# Redesigning a nanobody against the PI3K-RBD domain of mouse PI3K-C2γ

The target is the PI3K-RBD domain of mouse phosphatidylinositol 3-kinase C2 domain-containing subunit gamma, and the binder is a 120-residue nanobody. Nothing here has been measured: every structure and every effect on binding is a computed prediction.

Target sequence: DTKFRVKISIDNSAQLLLLMPHANYLVKDLIAEILLLCANEPLSPKEYLLSVCGSEEFLQMDHSLGSHKIFQKNKSVIQLHLQKNRD

Starting design: DVQLVESGGGLVQAGGSLRLSCAASGFTSNTLASYWGRQAPGKGREWVSGISSRTGLIAYASSVKGRFTISRDNAKNTLYLQMNNLKPEDTALYYCAKIELPGGKGHNYWGQGTQVTVSS

This is the structural model for those sequences.
């Protein structure tokens, strides 16, 4: 069971979160868990995106964390940014 | 009715440890998440650590990384926060909270808090 070390920065917040999600989490499900833990209310994860800090890469909502290259070759803390989807 | 009661706070020297407990009673809905927050004098509330009831996912504020550990005992309906290597900036009123889903909408419940004071 593979877990990743992840640091999340959030739009309009000085708060940084550290968590260890399972590799098999879908991106949309991880977003839902972050919103639950931080926003104190259920919000729609489709209104949000996770991007990779420093690369402009966005994680694919219906794909697992482990299916993304950043997670397959990286053994350090992976830095992501949670932001509203501005389409 | 619904009650969250924190305990385990106190006065401790920097570098010391404390273990906080939060006993929950009277809850009749599914808990979505539980978390610890803190509030220092004259400052806003700060989220510290939380755990998802659905997945067990644990998250920490980066300010407590490697020093604090959240856990829970479902049989005792109790949430814990193990605090190690305490610093003066950890001085705060620590409170636990539960997010419940009564009637399909989330609702936040809070305890009254337990004081932690870290002397330099």
């Amino acid at each position: 069971d593979t877990k990743f070390r992840v640091k999340i920065s959030i739009d309009n917040s000085a708060q940084l979160l550290l968590l260890m999600p399972h590799a098999n989490y879908l991106v949309k499900d991880l977003i839902a868990e972050i919103l639950l833990l931080c926003a104190n209310e259920p919000l729609s994860p489709k209104e949000y995106l996770l991007s990779v800090c420093g690369s402009e890469e966005f994680l694919q909502m219906d794909h697992s964390l482990g299916s993304h290259k950043i997670f397959q070759k990286n053994k350090s803390v992976i830095q992501l940014h949670l932001q509203k989807n501005r389409d | 009715d619904v009650q969250l009661v924190e305990s385990g706070g106190g006065l401790v020297q920097a570098g010391g440890s404390l273990r906080l407990s939060c006993a929950a009673s009277g809850f009749t809905s599914n808990t979505l998440a539980s978390y610890w927050g803190r509030q220092a004098p004259g400052k806003g509330r700060e989220w510290v650590s939380g755990i998802s009831s659905r997945t067990g996912l644990i998250a920490y504020a980066s300010s407590v990384k490697g020093r604090f550990t959240i856990s829970r005992d479902n049989a005792k309906n109790t949430l814990y926060l193990q605090m190690n290597n305490l610093k003066p900036e950890d001085t705060a009123l620590y409170y636990c909270a539960k997010i419940e889903l009564p009637g399909g909408k989330g609702h936040n419940y809070w305890g009254q808090g337990t004081q932690v004071t870290v002397s330099s």

Residues are numbered sequentially along each chain, not by an antibody scheme. In the starting model, binder Leu32 and Ala33 in CDR1 and Ile99 in CDR3 gather around Leu36 on a target helix. In CDR2, Ser52 and Thr55 hydrogen-bond to target Glu33, while Leu57 lies against target Leu19, Pro21 and Glu33. The framework also takes part: Trp47 rests on target Gln15, Leu17 and Leu37, and the backbones of Tyr60 and Ser62 pair with those of target Leu18 and Leu16. Each round mutates the parent sequence, meaning the best design so far.

1. Mutating binder leucine 57 to threonine and asparagine 108 to glutamate gives a variant predicted to perform far worse than the parent sequence. Leu57 covers a partly nonpolar patch, whereas Asn108 in CDR3 only grazes target Asn40. The variant cannot be placed reliably. Shorter, more polar threonine may cover the patch poorly, but the two effects cannot be separated.

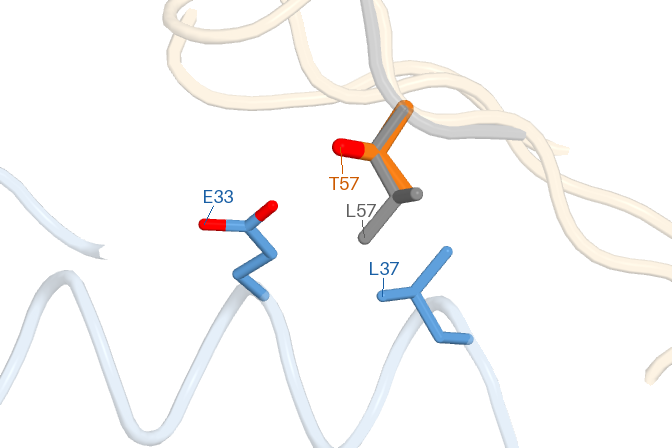
Leucine 57 to threonine near target Glu33 and Leu37, with the parent overlaid on the new pose (old side chain gray, new orange, target residues blue). Only one of the repeated predictions is pictured each time, with dashes for its possible hydrogen bonds; the text goes by what most predictions agree on, which may be fewer bonds.

2. Changing leucine 57 to glutamine and asparagine 108 to lysine likely makes a far looser binder, with no dependable modelled pose. Glutamine has the reach that threonine lacks, and lysine carries the opposite charge to glutamate. Both rounds put a polar group in place of Leu57, a plausible shared cause, though neither isolates it.

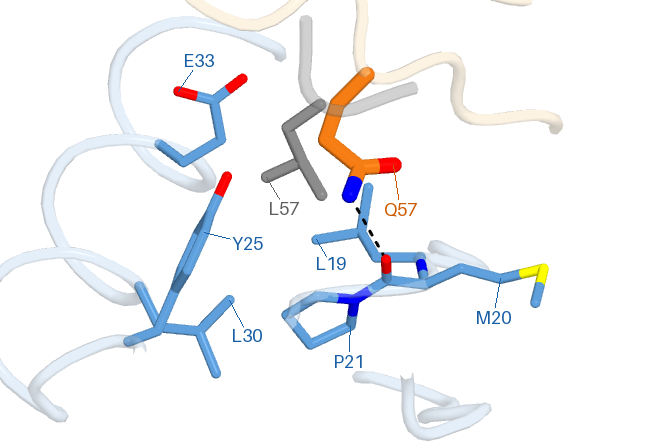
Leucine 57 to glutamine among target Leu19, Pro21, Tyr25 and Glu33.

3. With leucine 32 changed to phenylalanine and alanine 59 to isoleucine, the nanobody is predicted to bind far worse. In the parent, Leu32 touches target Leu36, and Ala59 in CDR2 touches target Leu19. Both replacements are hydrophobic but larger, so crowding at either site could explain why no convincing pose emerges.

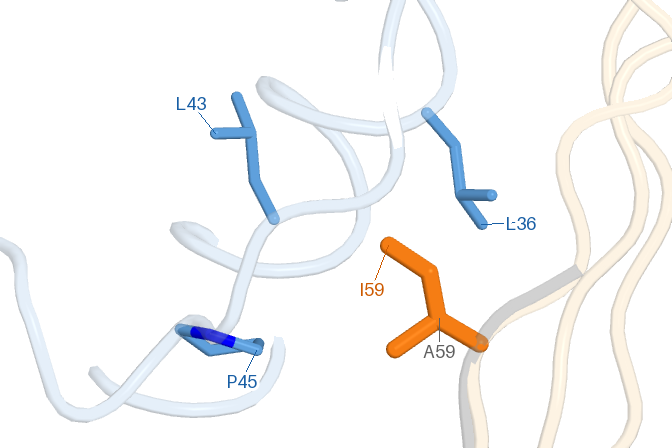
Alanine 59 to isoleucine, with the parent overlaid on the new pose and target Leu36, Leu43 and Pro45 drawn.

4. Mutating isoleucine 99 to tyrosine leaves predicted affinity about the same. The ring leans on target Leu36 as isoleucine does. Elsewhere, binder Trp47 reaches target Cys38 but loses its backbone hydrogen bond to Gln15, while binder Thr55 and Asn108 gain hydrogen bonds to target Tyr25 and the Asn40 backbone. These exchanges bring no net benefit, and the parent stays.

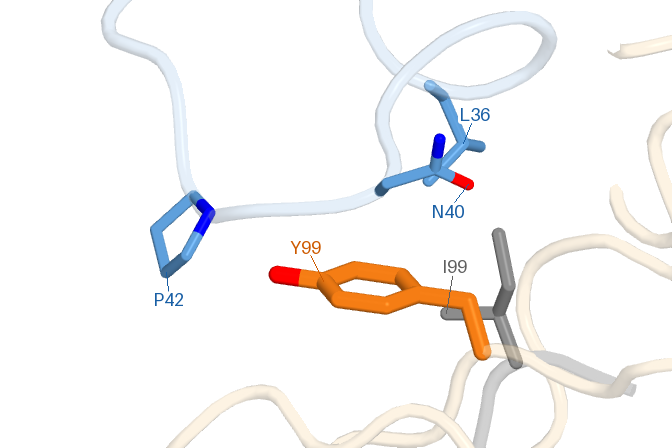
Isoleucine 99 to tyrosine beside target Leu36, Asn40 and Pro42.

5. The asparagine 108 to histidine variant is computed to perform on par with the parent sequence. Where asparagine skims target Asn40, histidine rests on Ala39 and hydrogen-bonds to its backbone. Binder Thr55 again gains its bond to target Tyr25, and Trp47 again loses its bond to target Gln15. A new hydrogen bond often just replaces one to water, which may apply here. Histidine is not kept.

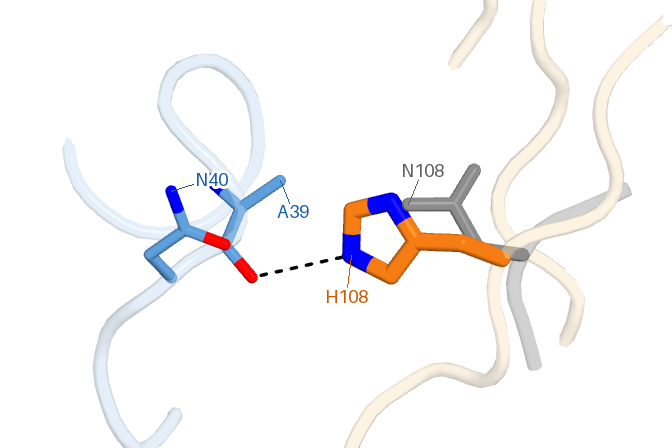
Asparagine 108 to histidine beside target Ala39 and Asn40.

6. Changing asparagine 30 to glycine and asparagine 108 to arginine is expected to make a tighter binder. Position 30 in CDR1 has no lasting target contact either way. Arg108 lies along target Asn40 and hydrogen-bonds to the Ala39 backbone, and binder Trp47 gains contact with target Cys38. Arginine's long, positive side chain suits backbone carbonyls, but histidine bonds to the same backbone without benefit, and glycine could be acting through loop shape. The pair shares the credit and enters the parent sequence.

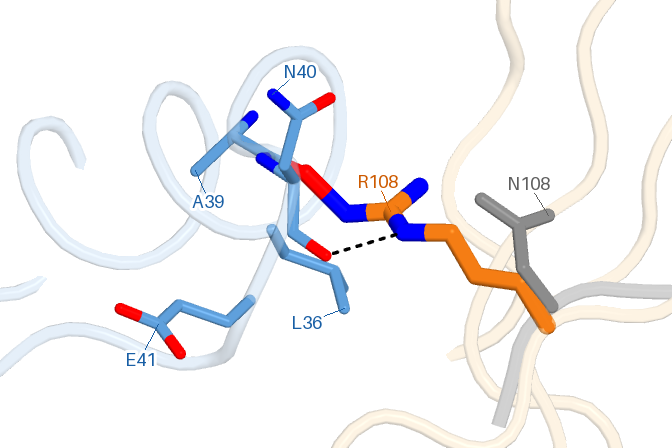
Asparagine 108 to arginine with target Leu36, Ala39, Asn40 and Glu41.

7. According to the prediction, the isoleucine 51 to tryptophan variant binds much like the parent. Either residue at this CDR2 position only brushes target Leu37, so the extra bulk probably lies outside the interface. Binder Ser62 loses a contact with target Leu18, and the mutation is set aside.

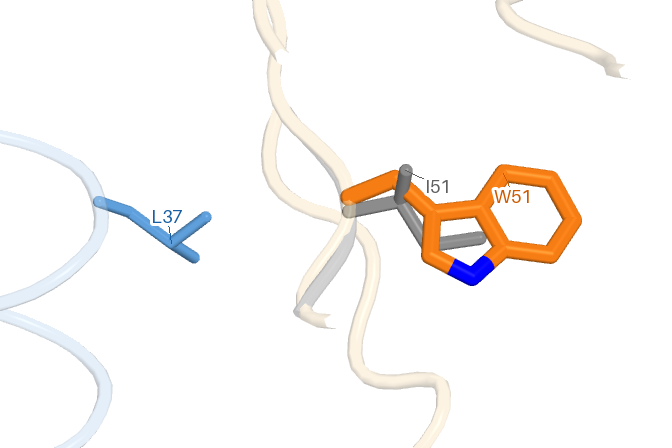
Isoleucine 51 to tryptophan near target Leu37.

8. Mutating isoleucine 99 to valine and glycine 103 to tyrosine slightly raises predicted affinity. The smaller valine still touches target Leu36, and Tyr103 joins it from a CDR3 position that previously made no consistent contact. Covering more of this leucine could explain the small gain, although neither mutation is tested alone. Both are carried forward.

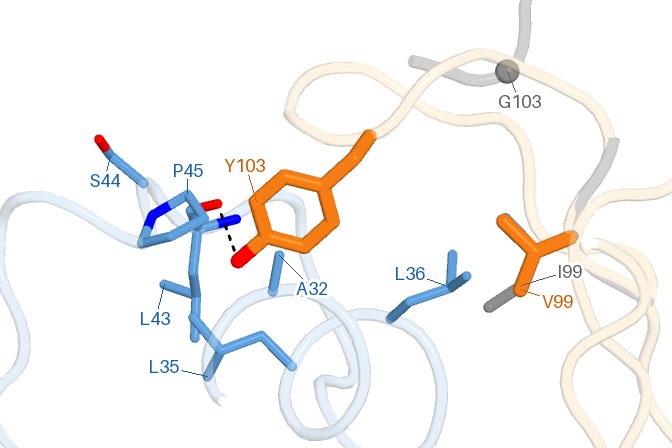
Glycine 103 to tyrosine and isoleucine 99 to valine near target Leu35, Leu36 and Leu43, with the parent overlaid on the new pose.

9. Returning tyrosine 103 to glycine while changing glycine 106 to leucine gives a variant modelled to perform about as well as the parent. Binder positions 103 and 99 let go of target Leu36, while Leu106 settles against target Glu41 and Pro42, where glycine scarcely reached. Among other shifts, binder Arg54 meets target Leu36 and Trp47 loses its packing against target Leu37. CDR3 seems to trade one patch for another, and the parent keeps Tyr103 and Gly106.

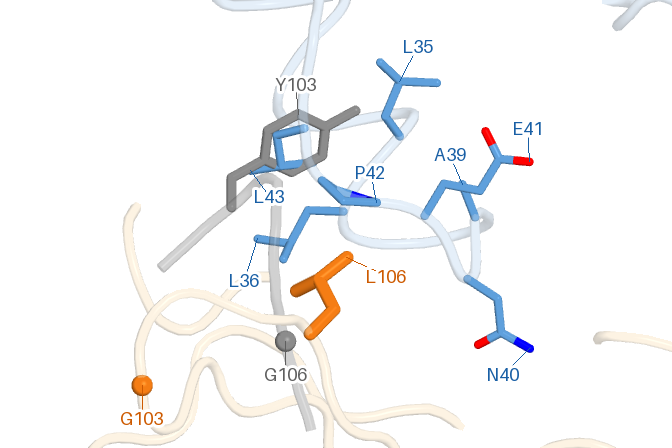
Glycine 106 to leucine and tyrosine 103 to glycine with target Leu36, Glu41 and Pro42.

10. Changing serine 52 to isoleucine is predicted to make a tighter binder. Serine offers a hydrogen bond to target Glu33, whereas isoleucine fits against Glu33, Leu36 and Leu37 together. Burying this face of the helix apparently outweighs losing both that bond and binder Val99's contact with target Leu36. Ile52 joins the parent sequence.

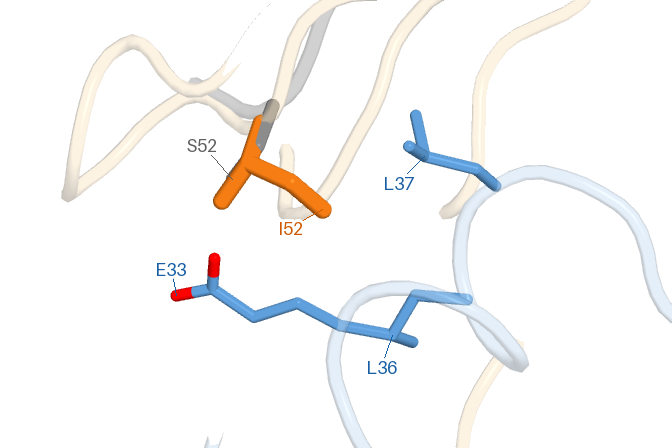
Serine 52 to isoleucine with target Glu33, Leu36 and Leu37.

11. According to the prediction, the alanine 33 to phenylalanine variant binds far worse than the parent. The methyl group of binder Ala33 sits against target Leu36, and with a ring in its place the pose becomes uncertain. The likely reason is lack of room: even a hydrophobic surface needs a partner of matching size. Alanine stays.

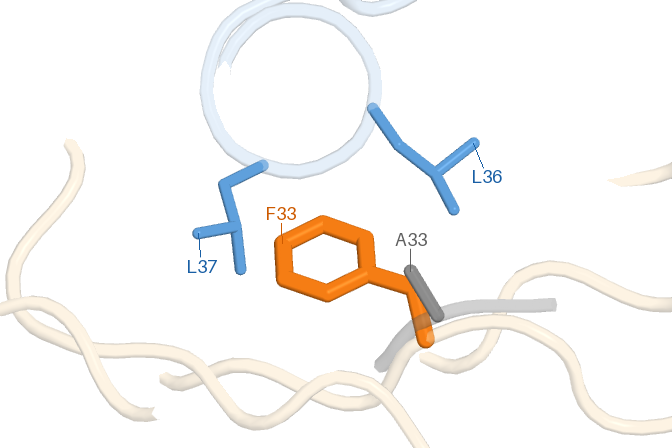
Alanine 33 to phenylalanine beside target Leu36 and Leu37.

12. Mutating isoleucine 52 to asparagine and leucine 57 to threonine sharply lowers predicted affinity. In the parent, Ile52 covers the target helix and Leu57 covers target Leu19 and Pro21. The variant has no trustworthy pose, plausibly because both nonpolar contacts turn polar. This round cannot apportion the loss, and both mutations are dropped.

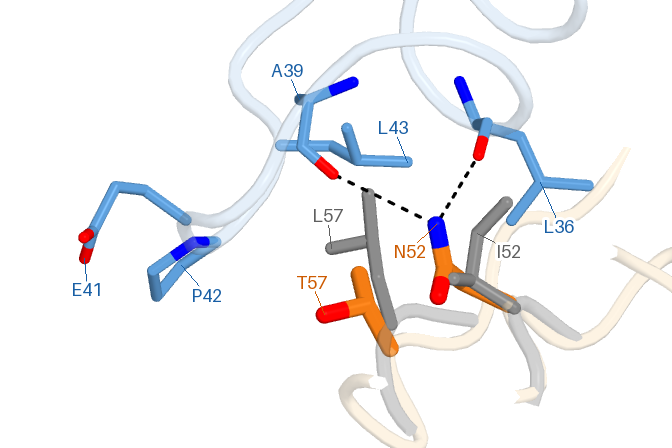
Leucine 57 to threonine and isoleucine 52 to asparagine, with the parent overlaid on the new pose and target Leu36, Ala39 and Pro42 drawn.

13. The leucine 101 to arginine variant is predicted to perform on par with the parent sequence. Neither residue engages the target steadily, which probably explains why this CDR3 position tolerates a charge. Binder Ala33 loses its contact with target Leu36 at no evident cost, and the parent is unchanged.

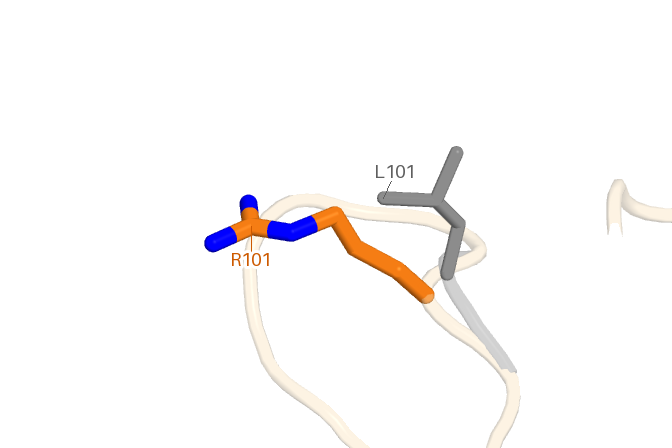
Leucine 101 to arginine, with no target residue close enough to draw.

14. Changing tyrosine 35 to valine and alanine 59 to phenylalanine is expected to make a far looser binder. In the parent, Tyr35 only just reaches target Leu37, and Ala59 lightly touches target Leu18, Leu19 and Leu37. These faint contacts do not explain the loss, and the variant's placement is unreliable. Phenylalanine may be too large, echoing round 3, or Tyr35 may support neighbouring binder residues. Neither mutation is kept.

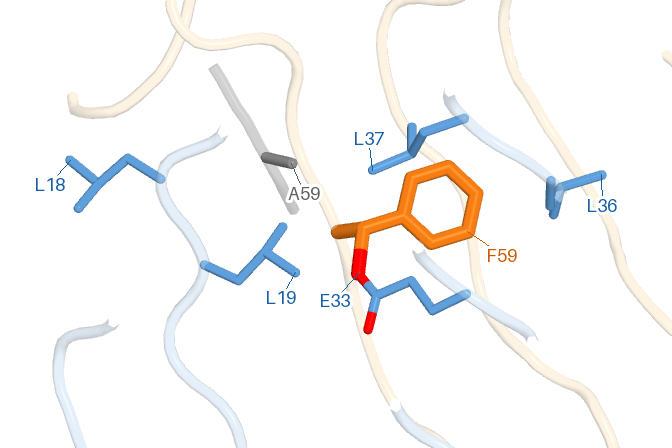
Alanine 59 to phenylalanine among target Leu18, Leu19 and Leu37.

15. With only isoleucine 52 changed to asparagine, the nanobody is predicted to bind far worse than the parent. No reliable pose remains, so this mutation suffices for a loss like that in round 12. Since serine is tolerated here, polarity is not the whole story. A small hydroxyl can bond to target Glu33, whereas a larger amide may be pressed against Leu36 and Leu37 without hydrogen-bond partners. Ile52 stays.

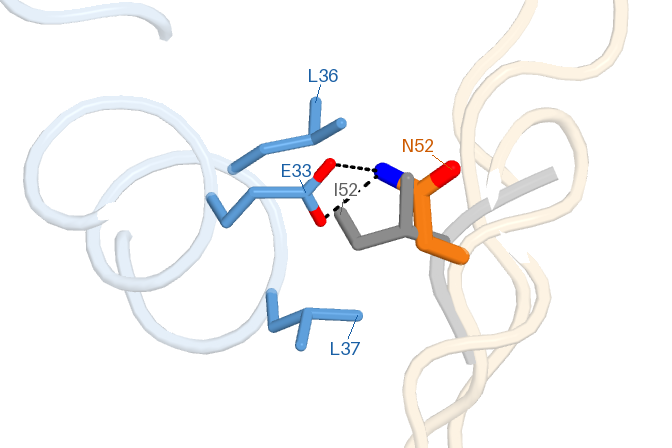
Isoleucine 52 to asparagine with target Glu33, Leu36 and Leu37.

The best design is the one from round 10. It combines asparagine 30 to glycine, serine 52 to isoleucine, isoleucine 99 to valine, glycine 103 to tyrosine and asparagine 108 to arginine. It is predicted to bind far better than the starting design, and its interface is modelled with confidence.

Final design: DVQLVESGGGLVQAGGSLRLSCAASGFTSGTLASYWGRQAPGKGREWVSGIISRTGLIAYASSVKGRFTISRDNAKNTLYLQMNNLKPEDTALYYCAKVELPYGKGHRYWGQGTQVTVSS

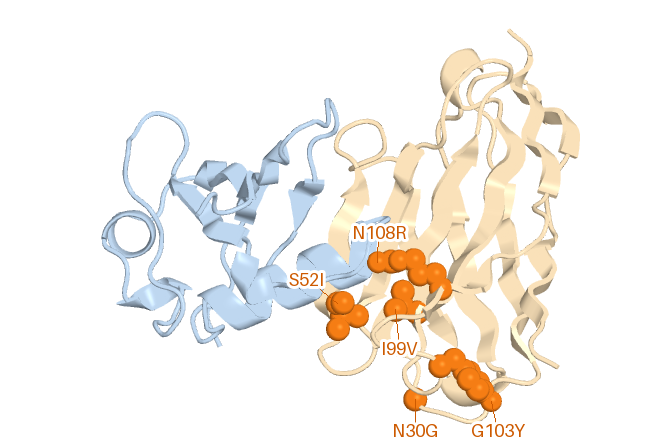
The final complex, with the target pale blue, the binder pale orange and side chains that differ from the start as orange spheres.

Against this target, the predictions favor closely fitted nonpolar side chains over the helix bearing Leu36 and Leu37, supplied by binder Leu32, Ala33, Trp47 and Ile52, with Leu57 covering target Leu19 and Pro21. Isoleucine at 52 has the clearest support from single mutations.

Polar contacts surround this core in the final model. Binder Arg54 forms a salt bridge with target Glu33, Thr55 hydrogen-bonds to target Tyr25 and Glu33, and Tyr60 and Ser62 keep their backbone pairing. Binder Arg108, adopted together with Gly30, bonds to the backbone of target Leu36 and Ala39. The mutations tried at binder positions 51, 99, 101, 103 and 106 change little.

The predictions argue against a bulky ring at binder position 33 and asparagine at 52. Less certainly, because these come only from paired mutations, they also disfavor polar residues at 57 and large ones at 59.